A binder for this RNase H type-1 domain-containing protein from Omphalotaceae has to fit a site built from helices, strands and loops, where oily side chains lie among charged ones. Covering the oily groups is favorable, but any polar group stripped of water needs a new partner. The structures and binding verdicts here are all computed, not measured.

Target: MGFWVCRGGKMLGYQCVVPGDATEPIFYFEALTVVSAILYAIEIPSVHRVFVFTDNTNTVDMFHSLKAKQLYNPLLLTVVDHAIRSSVQFRVGHIPGEENGIADALSRFDYVRILQLAPSIEIYNFTPPQLVLGAEKL

Starting minibinder, 93 residues: QRDLFNLEFLLDLAQIFLKLVRRALKEGGKEIDVDEFYDEFIGAILDDEDEETKELVRRYFHFYYPQLIRQGISDEEYMKSRGILKIPVNSAQ

Backbone model:
């Protein structure tokens, strides 16, 4: 899982390993990456709106409709609850996969490609939220 | 357990509301009185709910309605907003 931002003229990359023994579908981790990115942005005091780019149209549709199968519902509840509490708005939109190279390379831990695409990027790890329906802050 | 049901219900309600606002914007392009629309539609659905639940749904509505109106603006215009953060993401295994 990977995402990146530009802040204060710097490129900041964030990555987290998907466990090799994970039982969740690939789509679950795509959605978890979106939620993690939005929750990261919510912690930035100057941020009031978020636009997330993904190359998966099903991910765009889920965050646009705010409707999902039971497996994905904790992801939606978590991000919506935090966004409301913090007065932050978000939108998720599509980006062609060929235009999403930095995020793809971050998600694969492909440091050769990351540095080719973004030579000055600073790279960090992130921790996805612990998903508990209706009780994350409790 | 009630808190979990309330959050799922509000998510479903927000989706129904999203569909109705999108339909109204497509059909008329008219300005919608937010409080009047809430009272006529959402109030009728929640008539049997307690005041705490009604207040939570009102907060969801007032959060989502500004985002829904902005669906009438392009992603390009949205991305020009002050205080915006743009975040490309991917997940690969």
């Amino acid at each position: 899982m990977g995402f990146w931002v530009c802040r204060g003229g710097k490129m900041l990359g964030y990555q987290c390993v998907v466990p090799g023994d994970a039982t969740e579908p690939i789509f679950y981790f795509e959605a978890l990456t979106v939620v993690s990115a939005i929750l990261y942005a919510i912690e930035i005091p100057s941020v009031h709106r978020v636009f997330v780019f993904t190359d998966n149209t099903n991910t765009v549709d889920m965050f646009h409709s705010l409707k999902a199968k039971q497996l994905y519902n904790p992801l939606l509840l978590t991000v919506v609850d935090h966004a409301i509490r913090s007065s932050v708005q978000f939108r998720v939109g599509h980006i062609p996969g060929e235009e999403n190279g930095i995020a793809d390379a971050l998600s694969r831990f492909d440091y050769v490609r990351i540095l080719q695409l973004a030579p000055s990027i600073e790279i960090y790890n992130f921790t996805p939220p612990q998903l508990v329906l209706g009780a994350e802050k409790l | 357990q009630r808190d979990l049901f309330n959050l799922e219900f509000l998510l479903d309600l927000a989706q129904i509301f999203l569909k109705l606002v999108r339909r109204a914007l497509k059909e008329g392009g008219k300005e919608i009185d937010v409080d009047e629309f809430y009272d006529e539609f959402i109030g009728a659905i929640l008539d049997d709910e307690d005041e705490e639940t009604k207040e939570l749904v009102r907060r969801y509505f007032h959060f989502y309605y500004p985002q829904l109106i902005r669906q009438g603006i392009s992603d390009e215009e949205y991305m020009k907003s002050r205080g915006i953060l743009k975040i490309p993401v991917n997940s690969a295994q």

Substitutions are always in the binder. Each mutant is made from, and compared with, the best design so far, called the parent.

Q: Binder P66, in helix 3, only grazes target Q89. Would P to D at position 66 disrupt binding?

A: No, it is predicted to enhance binding, and this mutant becomes the parent. D66 also just grazes Q89, but binder L11 now meets target N73, binder Q15 hydrogen-bonds to the target L66 backbone, and binder Y60 bonds to target D81. Removing a proline may let the helix settle better.

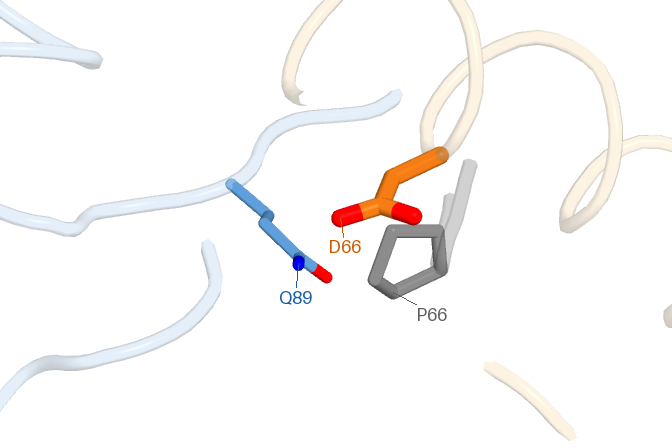
P to D at position 66 beside target Q89, with the old side chain gray, the new one orange and target residues blue. Here and below, any dashes link polar atoms that lie close in one sampled model; a bond that most other predictions lack is treated as absent in the text.

Q: Binder N6 touches target A135. In the binder's strand, I84 contacts target R49 and V50, and I87 nestles among target F3, V5, A37 and V50. Evaluate the combined effect on affinity of N to T at position 6, I to D at 84 and I to L at 87.

A: Predicted affinity decreases sharply. T6 keeps its contact, but D84 and L87 both lose target V50, and L87 reaches target Y40. The strand may fit less well, though no single substitution can be blamed.

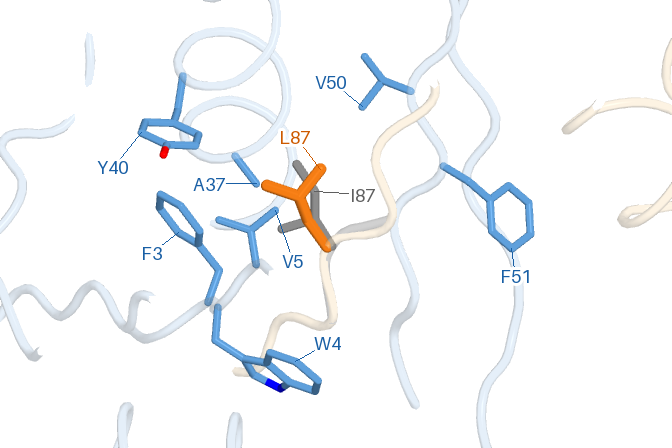
I to L at position 87 among target F3, V5, A37, Y40 and V50.

Q: Binder S81 hydrogen-bonds to target R49, I87 occupies its oily pocket, and P88 rests on target W4 and F53. Could S to M at position 81, I to E at 87 and P to L at 88 give a tighter hold?

A: No, the modelled hold is far looser, with no reliable placement on the target. Burying a charge at 87 is a plausible cause, but it is not tested alone.

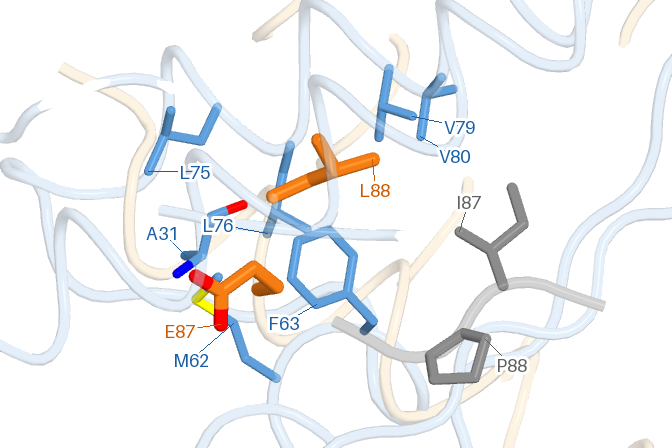
I to E at position 87 and P to L at 88, overlaid on the parent's pose, with target A31, M62, F63, L75 and V79.

Q: Binder N6 touches target A135. In helix 3, Y60 contacts target V80, D81 and I84, while F63 lies against target V80, A83, I84 and F90. Is N to Y at position 6, with Y to H at 60 and F to W at 63, predicted to improve on the parent?

A: No, it is a large step backward, and the binder's position becomes uncertain. Histidine may cover the oily patch poorly, or tryptophan may crowd it; the three effects cannot be separated.

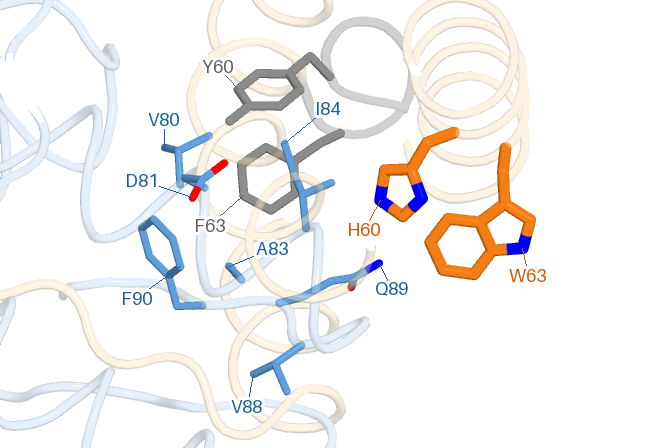
Y to H at position 60 and F to W at 63, overlaid on the parent's pose, near target V80, D81, I84 and F90.

Q: Binder F5, in a loop, contacts target L138 and pairs with its backbone. Binder L11, in helix 1, touches target N73 and L77, and binder K86 lies on target F53. Would F to L at position 5, L to Q at 11 and K to Q at 86 disrupt binding?

A: No, predicted binding is greatly enhanced, and this mutant is the new parent. L5 and Q86 keep the old contacts. Q11 hydrogen-bonds to target N73 while still touching L77, and binder R59 gains a bond to target S87. Glutamine plausibly suits the half-polar surroundings of position 11, but the credit belongs to the set.

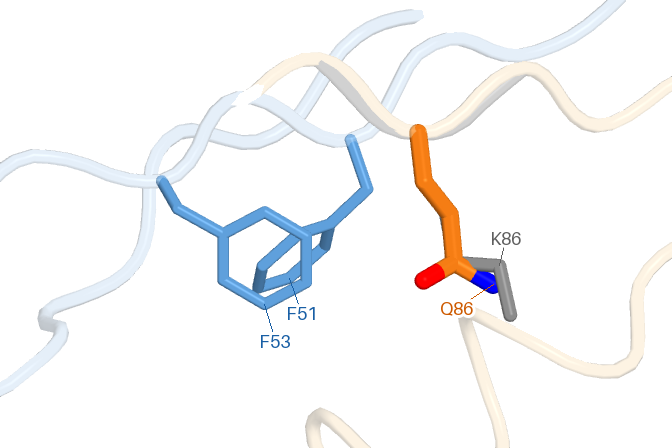
K to Q at position 86 beside target F51 and F53.

Q: Binder Y78, in helix 4, lies against target R49, F51 and R91. Evaluate the effect of Y to Q at position 78 on affinity.

A: Computed affinity falls steeply. Q78 scarcely reaches F51 and R91. A broad ring can cover both a phenylalanine and the flat faces of arginines, which a slim amide probably cannot.

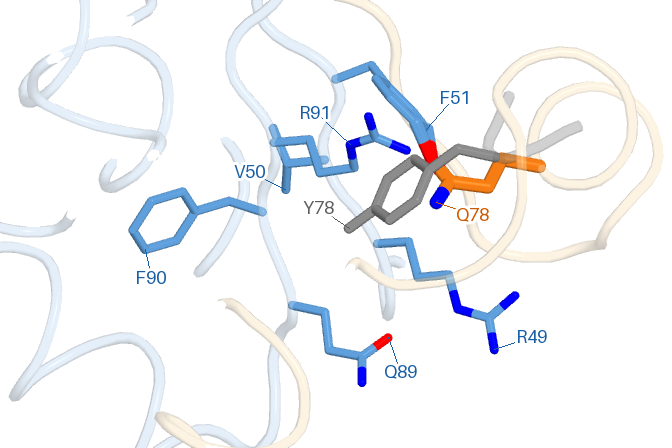
Y to Q at position 78 near target R49, F51 and R91.

Q: Binder N6 touches target G134 and A135. In the binder's tail, S91 contacts target M1, F29 and E30, and A92 touches target R108. Could N to T at position 6, S to A at 91 and A to G at 92 tighten the hold?

A: No, the predicted hold stays similar, and the parent is kept. T6 touches target A135 and E136, A91 loses M1, and the G92 backbone bonds to target S107. These loop positions seem forgiving, which points to the strand substitutions in the earlier T6 mutant's decline.

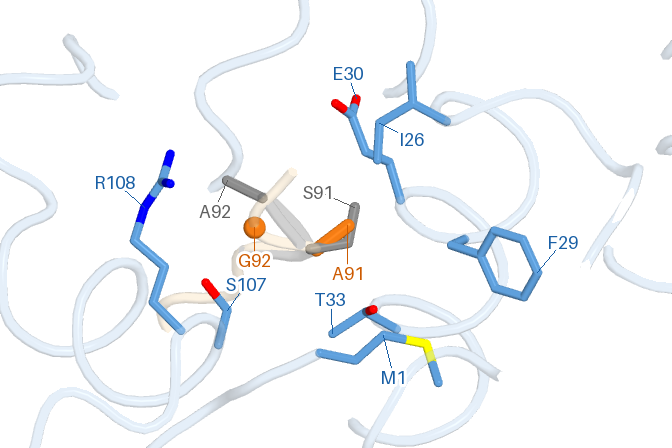
S to A at position 91 and A to G at 92 near target M1, F29, E30, S107 and R108.

Q: Binder L4 has no lasting target contact. Binder R70 bonds to target Q89 and sits near the like-charged target R49, and binder L85 contacts target V5, A41 and V47. Is L to R at position 4, with R to E at 70 and L to I at 85, predicted to be an improvement?

A: No, it is roughly equal, so the parent stays. R4 makes no lasting contact either. E70 forms a salt bridge with R49 but loses Q89, while I85 trades A41 for target R7 and V50. Gains and losses may cancel.

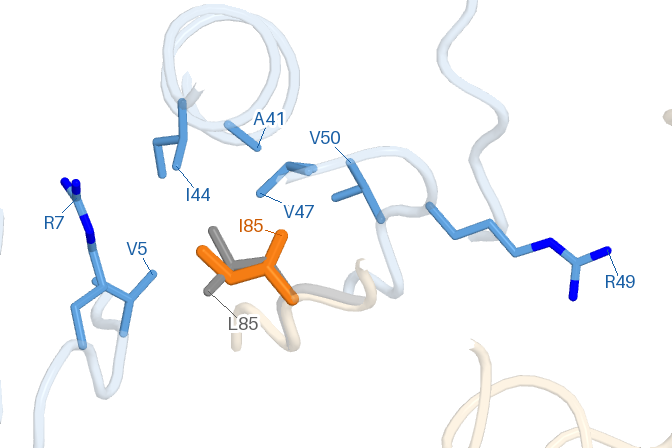
L to I at position 85 among target V5, R7, A41, V47 and V50.

Q: Binder L10 grazes target L138, binder L56 contacts target R85 and L138, and binder I87 fills the pocket by target F3 and V5. Would L to Y at position 10, L to D at 56 and I to R at 87 disrupt binding?

A: Yes, modelled binding is severely disrupted, and no dependable pose emerges. Two oily contact residues become charged, and either could be costly to bury. Every mutant altering I87 has fared badly, though always with other substitutions present.

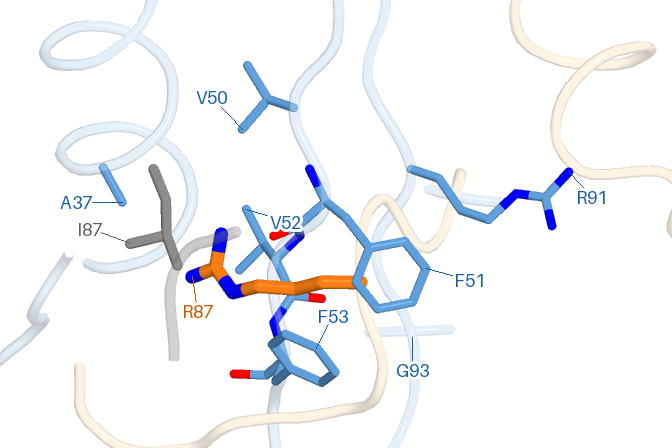
I to R at position 87, overlaid on the parent's pose, near target A37, V50, F51 and F53.

Q: Binder Q71, in helix 3, hydrogen-bonds to both the side chain and backbone of target H64. Evaluate the effect of Q to A at position 71.

A: Predicted affinity drops substantially. A71 makes no lasting contact, and binder R70 loses target Q89. The amide probably anchors this part of the helix, a job a methyl group cannot do.

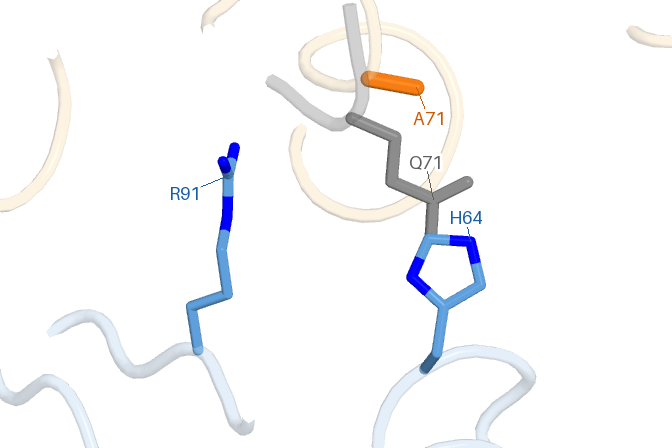
Q to A at position 71 near target H64 and R91.

Q: Binder I84 contacts target R49 and V50. Could I to V at position 84 give a tighter hold?

A: No, the computed hold is about the same, and the parent stands. V84 keeps R49 and loses V50, so that contact appears dispensable. Valine, unlike the aspartate tried earlier, retains the branched, oily character that suits a strand.

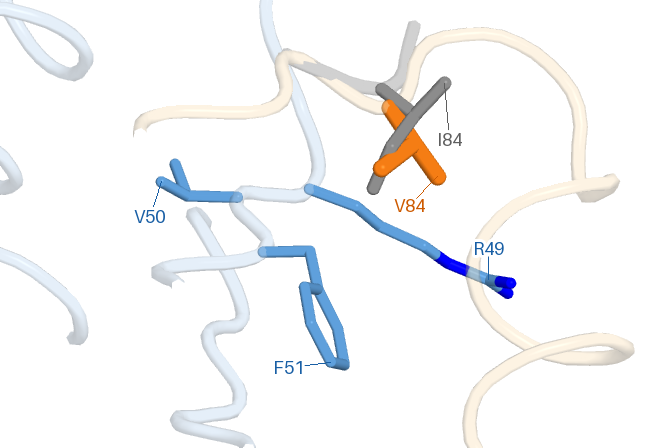
I to V at position 84 beside target R49, V50 and F51.

Q: Binder L56 touches target R85 and L138, binder Y60 bonds to target D81 and touches target I84, and binder R70 bonds to target Q89. Is L to Q at position 56, with Y to K at 60 and R to Q at 70, predicted to beat the parent?

A: No, it is a major step backward. Q56 disengages, K60 keeps only I84, Q70 bonds to target R49, and binder L5 leaves target L138. Since position 70 accepted glutamate in an earlier mutant, suspicion falls more on 56 and 60.

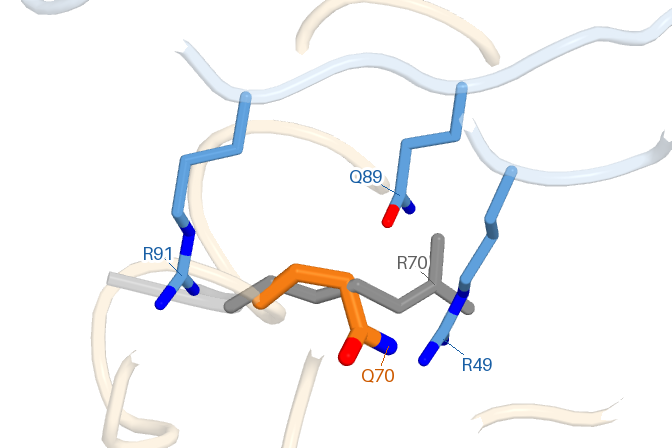
R to Q at position 70 near target R49, Q89 and R91.

Q: Binder L10 grazes target L138, binder F63 covers target V80, A83, I84 and F90, and binder V89 sits among target F3, T33, V52 and T54. Would L to K at position 10, F to A at 63 and V to I at 89 disrupt binding?

A: Yes, predicted binding suffers heavily, and the pose shifts. I89 adds target E30 and V34, but neither K10 nor A63 stays in contact. Losing the F63 ring is the likeliest cause, although it is not isolated.

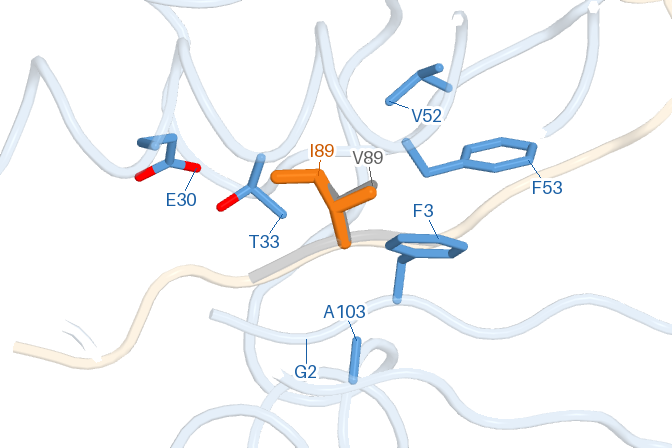
V to I at position 89 among target F3, E30, T33 and V52.

Q: Binder L7, in helix 1, contacts target L77, V132 and L138 and makes a backbone hydrogen bond with target G134. Evaluate the effect of L to P at position 7.

A: Predicted affinity decreases. P7 touches only target D81 and V132, and backbone bonds from binder L5 and E8 vanish too. Proline lacks both a backbone NH and leucine's reach, which probably loosens this segment.

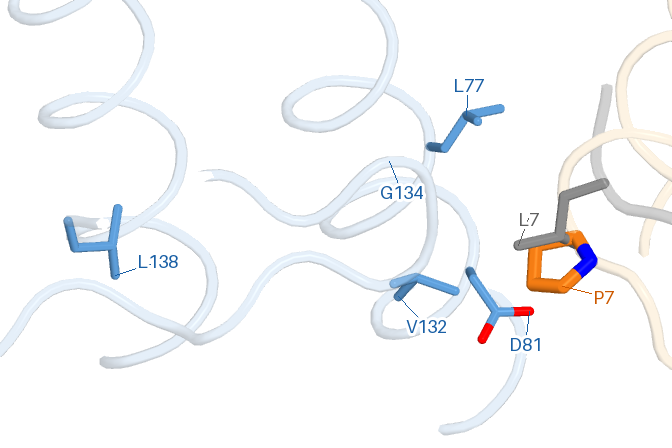
L to P at position 7 near target L77, D81, V132, G134 and L138.

Q: Binder S91 touches target M1, F29 and E30. Could S to K at position 91 tighten the hold?

A: No, the modelled hold stays similar, and the parent remains. K91 adds target I26 but forms no salt bridge with E30. With alanine also tolerated in an earlier mutant, side-chain identity seems to matter little here.

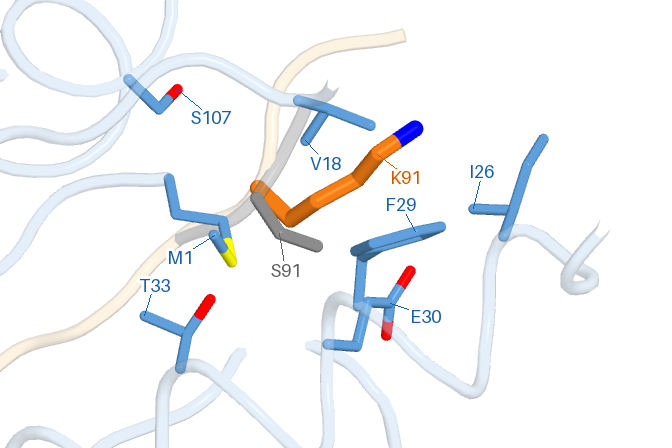
S to K at position 91 near target M1, I26, F29 and E30.

Q: Binder Q67, in helix 3, touches target L66 and hydrogen-bonds to the target F90 backbone. Is Q to T at position 67 predicted to be an improvement?

A: No, it is a long step backward. T67 keeps L66 but loses the bond, and contacts from binder L5, N6 and L7 also slip. Threonine is probably too short to reach F90, and its branching suits a helix less well.

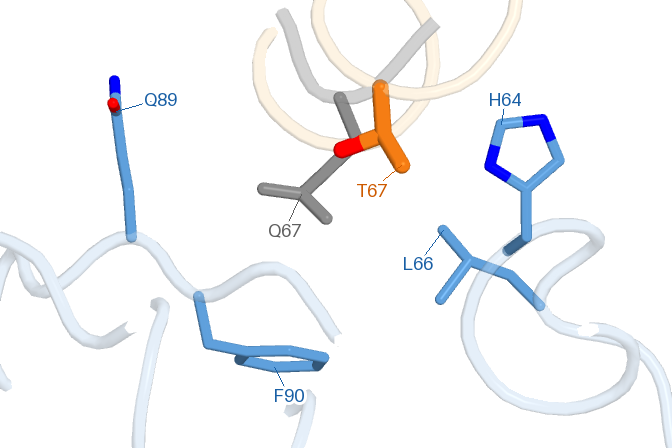
Q to T at position 67 near target L66, Q89 and F90.

The best design overall carries F to L at position 5, L to Q at 11, P to D at 66 and K to Q at 86. It is predicted to bind far better than the start, with a confidently modelled interface.

Final binder: QRDLLNLEFLQDLAQIFLKLVRRALKEGGKEIDVDEFYDEFIGAILDDEDEETKELVRRYFHFYYDQLIRQGISDEEYMKSRGILQIPVNSAQ

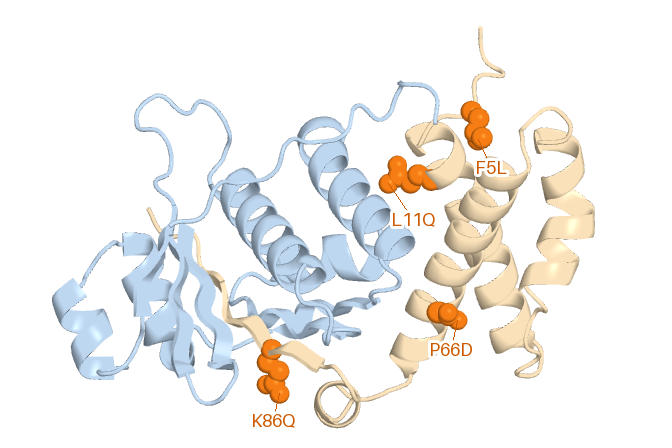
The final complex, with the target pale blue, the binder pale orange and side chains that differ from the start as orange spheres.

For this target, the predictions favor a binder strand that pairs with the backbone of target R49, F51 and F53 and points oily side chains inward from binder positions 85, 87 and 89. Single substitutions give the clearest evidence for an aromatic ring at binder position 78, long hydrogen-bonding side chains at 67 and 71, and leucine over proline at 7. Aspartate is favored over proline at 66.

Combined substitutions suggest, less firmly, keeping binder L56, Y60, F63 and I87 and placing glutamine at 11. Binder positions 6, 70, 91 and 92 look more permissive, and 84 accepts valine. The changes to avoid are charges in oily pockets, prolines in the contacting helices, and shortening the side chains that reach target H64, F90 and F51.